Researcher: The target is alkyl hydroperoxide reductase E: MAIEVGTKAPEFELKDNHGRTVRLSDFRGEKNVVLLFYPFAFTGVCTGELRELRDNLPVFVNDDTQLLAVSNDSIHTLRVFGDQEDLEFPLLSDFWPHGEASRAYGVFDEDKGCAVRGTFVIDKDGIVRWTVVNALSDARDLGDYVKALEAL

The starting design is a 79-residue minibinder: DNPRILEEYISIFQYQKRRIEKIKHPKADKLLKEFTDLLNKIIDFYDNGDEVEGNDELERIVIRLSLIFWKANQLLDEQ

Predicted complex (target, then binder):
């Protein structure tokens, strides 16, 4: 069950597609975080969603907001994916320990062994202010992220 | 380092292999065979002490394993 609005967002420490360590607390007091979970790089729905974010990057990556995307891929896979799709936001690896971050956010599907499509908007105090969880067949709506960010 | 990274890969891909083994679907046997063959190549890299950094073959295998696992998960939706 995904964590609820009003809860303190669980801390994570994950490697991104460039091997850099990214912590949620890096953004405390500085930026709102849009945290997007997806199952695997190179799959159709995931790629479409990430391309849409890429094509609207200044909305999600600016002085007040940072976009982070998390999947159950290794950093090697994410490096290739990020380079191929020209993704200029961090792609975080929830590969090892397997699914640790996605489980903490309540978006790991134990039957499928991967994350589902969960997005969390986290304010500068580290509090979850908005969530969505869609079925693996259903792309998330970028406009809802914009509305959630505007409501902060 | 290299041995630790390959041990982590092997651990996760063995977990994924076990999940594919439980799938009761006509198409699962072929996916399992390909997955197993590729996983064995990673085990060979580990046993030989091969480098992870800059290893294009390992990179392609890891990507392919993830895609096979995703395809196997789609078979569950057909049952």
């Amino acid at each position: 069950m995904a964590i609820e609005v009003g809860t303190k967002a669980p801390e994570f420490e994950l490697k991104d597609n460039h091997g850099r360590t990214v912590r949620l607390s890096d953004f405390r007091g500085e930026k709102n975080v849009v945290l997007l979970f997806y199952p695997f790089a190179f799959t159709g729905v995931c790629t479409g969603e990430l391309r849409e974010l890429r094509d609207n990057l200044p909305v999600f990556v600016n002085d007040d907001t940072q976009l982070l995307a998390v999947s159950n891929d290794s950093i090697h896979t994410l490096r290739v994916f990020g380079d191929q799709e020209d993704l200029e936001f961090p792609l975080l690896s929830d590969f090892w320990p397997h699914g640790e971050a996605s489980r903490a956010y309540g978006v790991f599907d134990e039957d499928k062994g991967c994350a589902v499509r969960g997005t969390f908007v986290i304010d500068k105090d580290g509090i979850v202010r908005w969530t969505v969880v869609n079925a693996l067949s259903d792309a998330r709506d970028l406009g809802d992220y914009v509305k959630a960010l505007e409501a902060l | 380092d290299n041995p630790r990274i390959l041990e982590e890969y092997i651990s996760i891909f063995q977990y994924q292999k076990r999940r594919i083994e439980k799938i009761k679907h006509p198409k699962a046997d072929k996916l399992l065979k390909e997955f197993t063959d590729l996983l064995n190549k990673i085990i060979d890299f580990y046993d030989n002490g091969d480098e992870v950094e800059g290893n294009d073959e390992l990179e392609r295998i890891v990507i392919r394993l993830s895609l096979i696992f995703w395809k196997a998960n789609q078979l569950l939706d057909e049952q």

Where do they meet?

Modeller: Mostly on the target's loops. Binder helix 1 lies against target Phe95, Trp96 and His98. Helix 3 runs past the target's helical Thr77 and Val80 toward its loop residues Phe40 and Lys112. All structures and binding effects here are computed, not measured.

Researcher: What does V52F do in the binder?

Modeller: It ranks worse than the start. Val52 sits in a loop against target His76, and the larger phenylalanine finds no additional partner. Elsewhere, binder Glu8 loses its hydrogen bond to target Trp96, but the local contacts leave the decline unexplained.

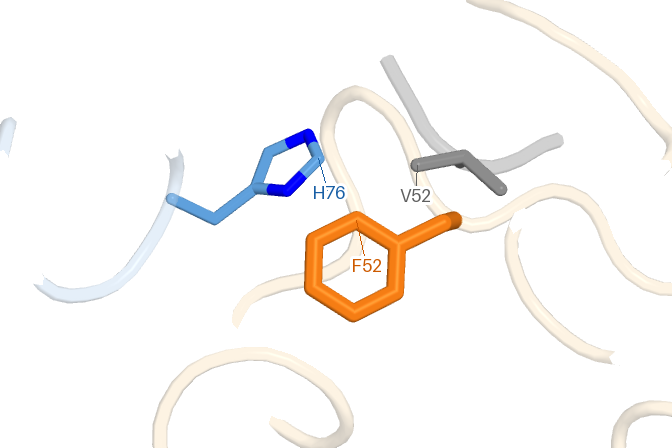
V52F beside target His76, with the old side chain gray, the new one orange and the target blue. Throughout, dashed lines are the polar contacts of just the one model drawn; only those that persist from model to model count as bonds in the text.

Researcher: And I63F?

Modeller: Predicted binding is greatly reduced. Ile63, on helix 3, nestles among target Phe42, Thr77 and Val80. The mutant cannot be placed reliably, so crowding by the rigid ring is only a possible explanation.

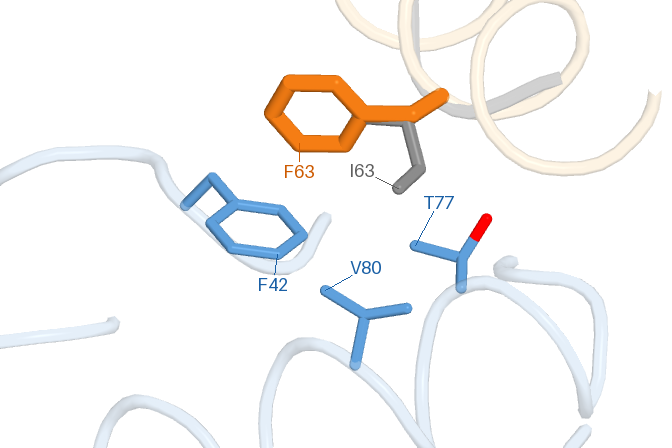
I63F laid onto the earlier design's pose, with target Phe42, Thr77 and Val80.

Researcher: What about E8V, on helix 1?

Modeller: It is far inferior by the score. Glu8 lies against target Trp96 and hydrogen-bonds to it, whereas the mutant has no dependable pose. Valine may be too short to reach the ring, and its branching suits helices less well.

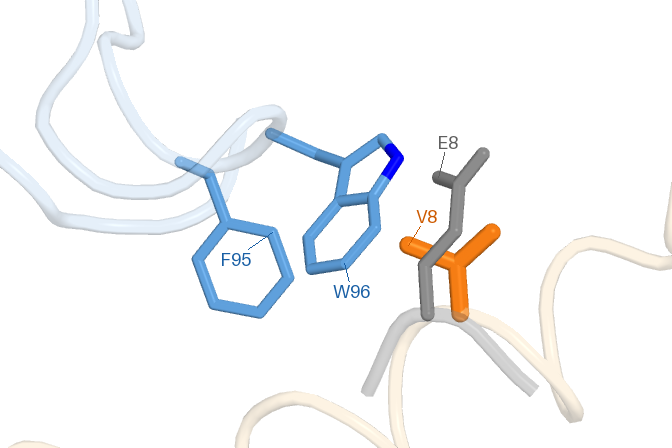
E8V with target Phe95 and Trp96.

Researcher: How does I63T fare?

Modeller: It ranks worse, so the start remains the working design. The mutant's placement is uncertain, but the smaller, more polar threonine probably covers target Phe42 and Val80 less well than isoleucine.

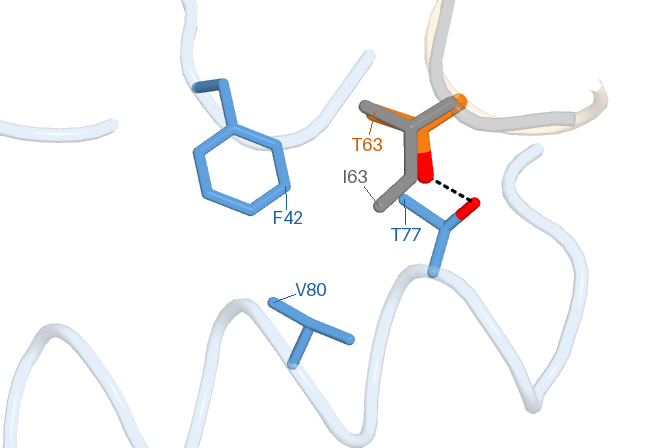
I63T with target Phe42, Thr77 and Val80.

Researcher: What happens with S66D?

Modeller: Predicted binding is improved, and this becomes the working design. Ser66, on helix 3, only grazes target Phe40 and Asp73. Aspartate hydrogen-bonds to target Thr77 and to both the backbone and side chain of Ser74. Those bonds apparently outweigh the nearby negative charge of target Asp73. Neighbouring contacts shift too: binder Val62 and Ile63 now meet target His76, while Ile63 leaves Phe42 and Thr77.

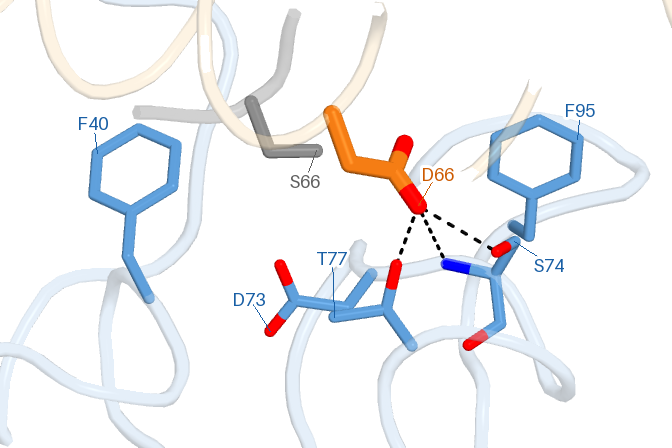
S66D with target Phe40, Asp73, Ser74, Thr77 and Phe95.

Researcher: And E59L on that background?

Modeller: It is predicted to be very harmful. Glu59, on helix 3, hydrogen-bonds to target His76 and forms a salt bridge with target Arg79. Leucine still touches His76 but can make neither polar interaction, suggesting that a purely hydrocarbon side chain suits this spot poorly. Binder Tyr15 also loses contact with target Gly113.

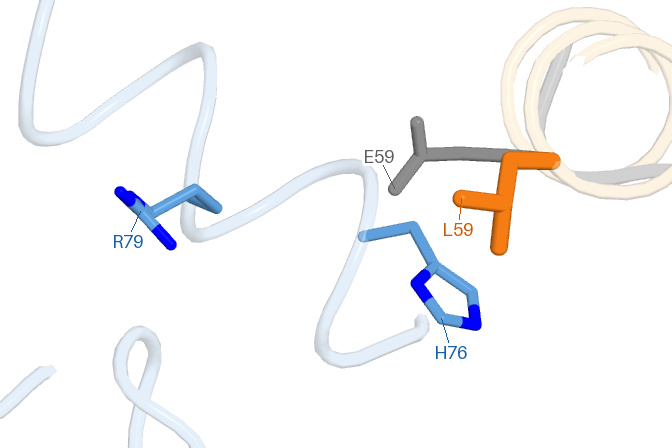
E59L with target His76 and Arg79.

Researcher: What of Y9K+Q16S+R19K, all on helix 1?

Modeller: That mutant ranks far worse. In the working design, Tyr9 hydrogen-bonds to target His76 and rests on Phe95, Gln16 brushes target His98, and Arg19 bonds to the backbone of target Glu110. No trustworthy pose emerges for the mutant. Losing the tyrosine ring could matter, but the three effects cannot be separated.

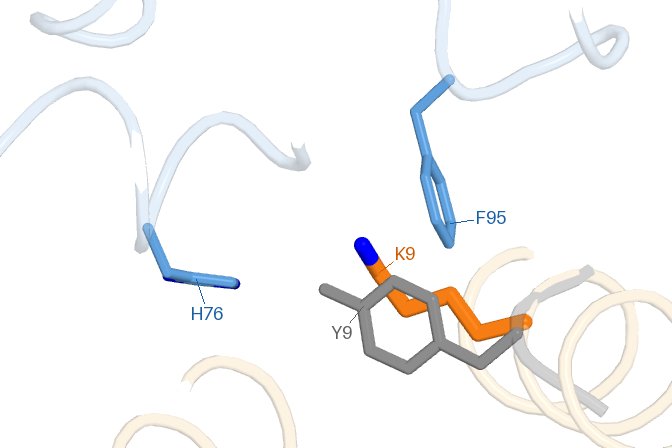
Y9K with target His76 and Phe95.

Researcher: And R19Y alone?

Modeller: It is inferior by the score. Tyrosine spreads along the target loop from Glu110 to Gly113 but gives up arginine's backbone hydrogen bond. Binder Glu8, Ile12 and Tyr15 lose interactions too, so accommodating the ring may disturb the rest of helix 1.

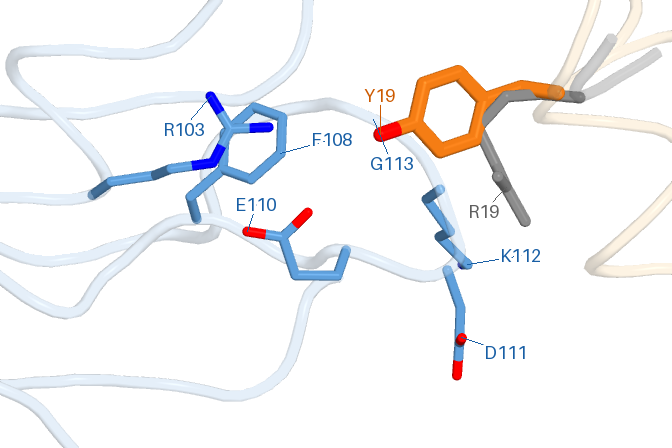
R19Y with target Arg103, Phe108 and Glu110 through Gly113.

Researcher: What does I12T do?

Modeller: It ranks far better and joins S66D in the working design. Ile12, on helix 1, touches target Phe95, Trp96 and His98. Threonine keeps the Phe95 and His98 contacts and adds a hydrogen bond to the Phe95 backbone. A compact side chain that satisfies a backbone polar group plausibly fits better here. Binder Gln16 also settles against target His98, and binder Leu76 against target Lys112. The gain comes despite less contact with target Trp96, including the loss of its hydrogen bond to binder Glu8.

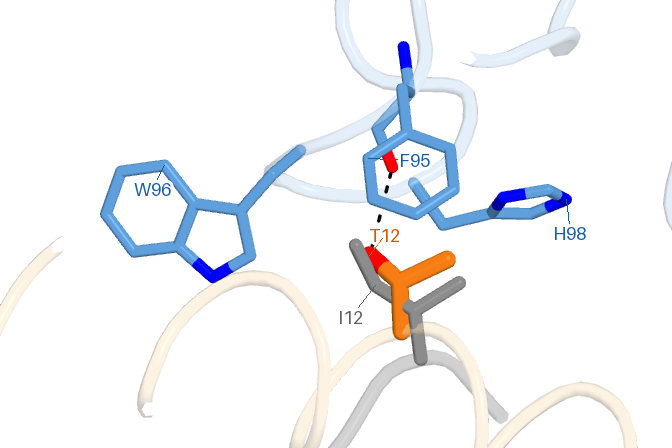
I12T with target Phe95, Trp96 and His98.

Researcher: How about E59S?

Modeller: Predicted binding is essentially unchanged, and the working design keeps Glu59. Serine gives up the salt bridge to target Arg79 but touches and hydrogen-bonds to target His76. The bridge therefore looks dispensable, and leucine's problem may have been its lack of a polar group.

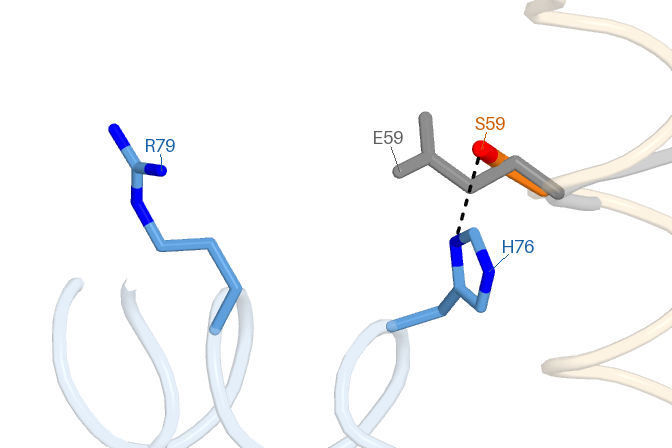
E59S with target His76 and Arg79.

Researcher: And R19I+E59S+W70L?

Modeller: The combination is superior by the score, and all three are carried forward. Arg19, by now barely reaching target Glu110 and Asp111, becomes an isoleucine against target Lys112. Ser59 again bonds to target His76. On helix 3, Leu70 retains tryptophan's contacts with target Phe40 and Thr43, while binder Leu67 gains target Phe42. Since E59S alone is neutral, the other mutations may supply the benefit, but neither is isolated.

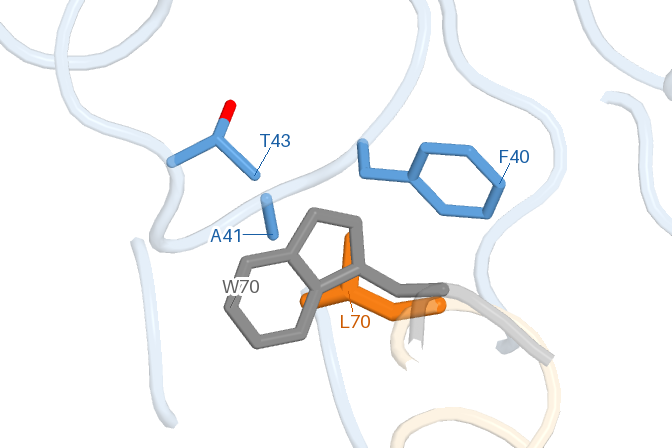
W70L with target Phe40, Ala41 and Thr43.

Researcher: What about F13M, on helix 1?

Modeller: It is predicted to be harmless, but is not kept. Methionine rests against target Phe95 as phenylalanine does, so a flexible hydrophobic chain seems able to replace the ring. Binder Ile19 loses touch with target Lys112 at no evident cost.

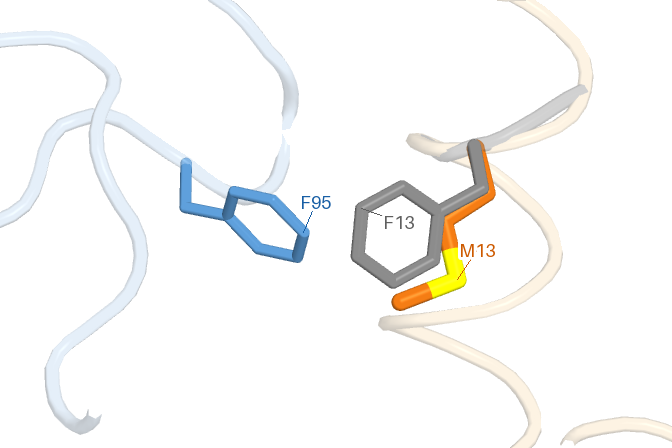
F13M with target Phe95.

Researcher: How does T12N+D50V+D77Y compare?

Modeller: It ranks about the same, leaving the working design as it is. Asn12 trades threonine's bond to the target Phe95 backbone for one to His98, and touches Trp96. Binder loop position 50 has no stable target contact either way. On helix 3, Tyr77 replaces a salt bridge to target Lys112 with packing against Lys112 and Leu136. These exchanges could each be neutral, or could cancel out.

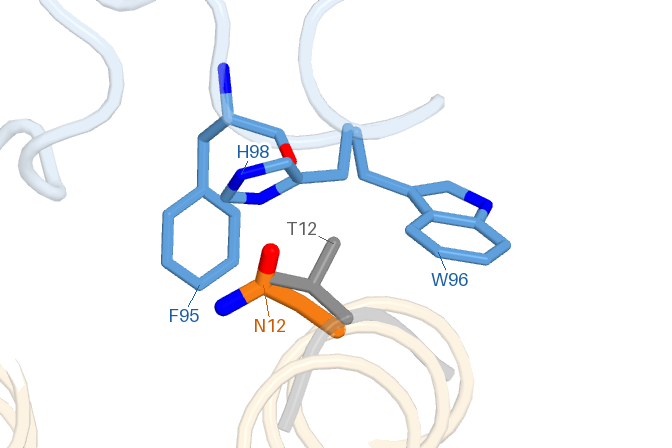
T12N with target Phe95, Trp96 and His98.

Researcher: And T12S+D66F+L76P?

Modeller: Predicted binding is sharply reduced. Ser12 keeps the bond to the target Phe95 backbone but loses His98. Phe66 touches target Phe40, Ala41, Phe42, Asp73 and Thr77, yet forfeits aspartate's hydrogen bonds. Pro76 loses leucine's contact with target Lys112 and, lacking a backbone amide hydrogen, may disrupt helix 3. Any of these could contribute.

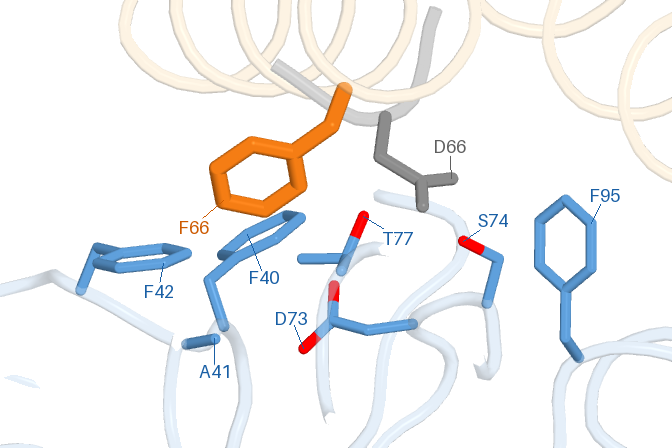
D66F with target Phe40, Ala41, Phe42, Asp73, Ser74, Thr77 and Phe95.

Researcher: What does F13L do?

Modeller: It is about level by the score, so Phe13 stays. Like methionine, leucine maintains contact with target Phe95 while binder Ile19 parts from target Lys112. This again suggests that position 13 need not be aromatic.

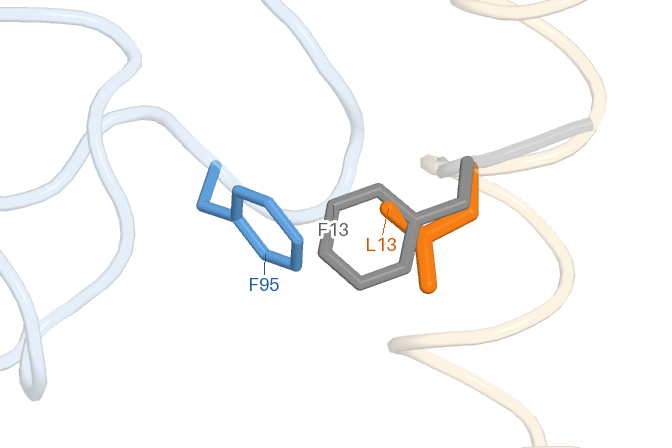
F13L with target Phe95.

Researcher: And E8Q?

Modeller: Predicted binding is effectively unchanged, and Glu8 is retained. Both side chains lie against target Trp96. Set beside the earlier valine mutant, this suggests that length or shape matters more than charge.

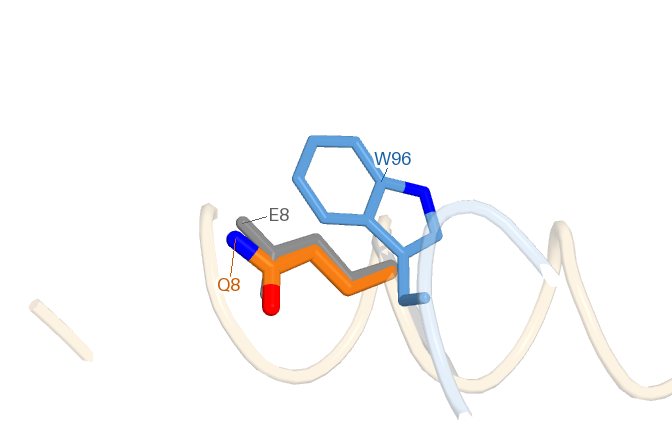
E8Q with target Trp96.

Researcher: Which design ranks best overall?

Modeller: The one carrying I12T+R19I+E59S+S66D+W70L, which ranks far better than the start and has a confidently predicted interface. Its sequence is: DNPRILEEYISTFQYQKRIIEKIKHPKADKLLKEFTDLLNKIIDFYDNGDEVEGNDELSRIVIRLDLIFLKANQLLDEQ

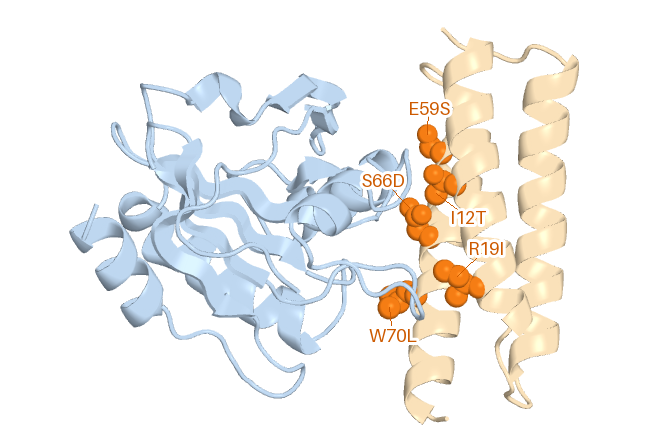
The final complex, with the target pale blue, the binder pale orange and side chains that differ from the start as orange spheres.

Researcher: What does this target want from a binder?

Modeller: The predictions favor compact hydrogen-bonding side chains set within hydrophobic packing. The clearest cases are binder Thr12, bonding to the target Phe95 backbone, and binder Asp66, bonding to target Ser74 and Thr77. Around them, binder Tyr9 and Phe13 cover target Phe95, binder Phe69 and Leu70 cover target Phe40, and binder Asn73, Leu76 and Asp77 meet target Lys112, though most of these are not varied singly.

On the binder, position 13 accepts phenylalanine, methionine or leucine, position 8 a long polar side chain, and position 59 glutamate or serine. The predictions disfavor valine at 8, tyrosine at 19, phenylalanine at 52, leucine at 59, and either phenylalanine or threonine in place of Ile63. Touching more of the target is not enough: they favor side chains that fit their spot and pair with its polar groups.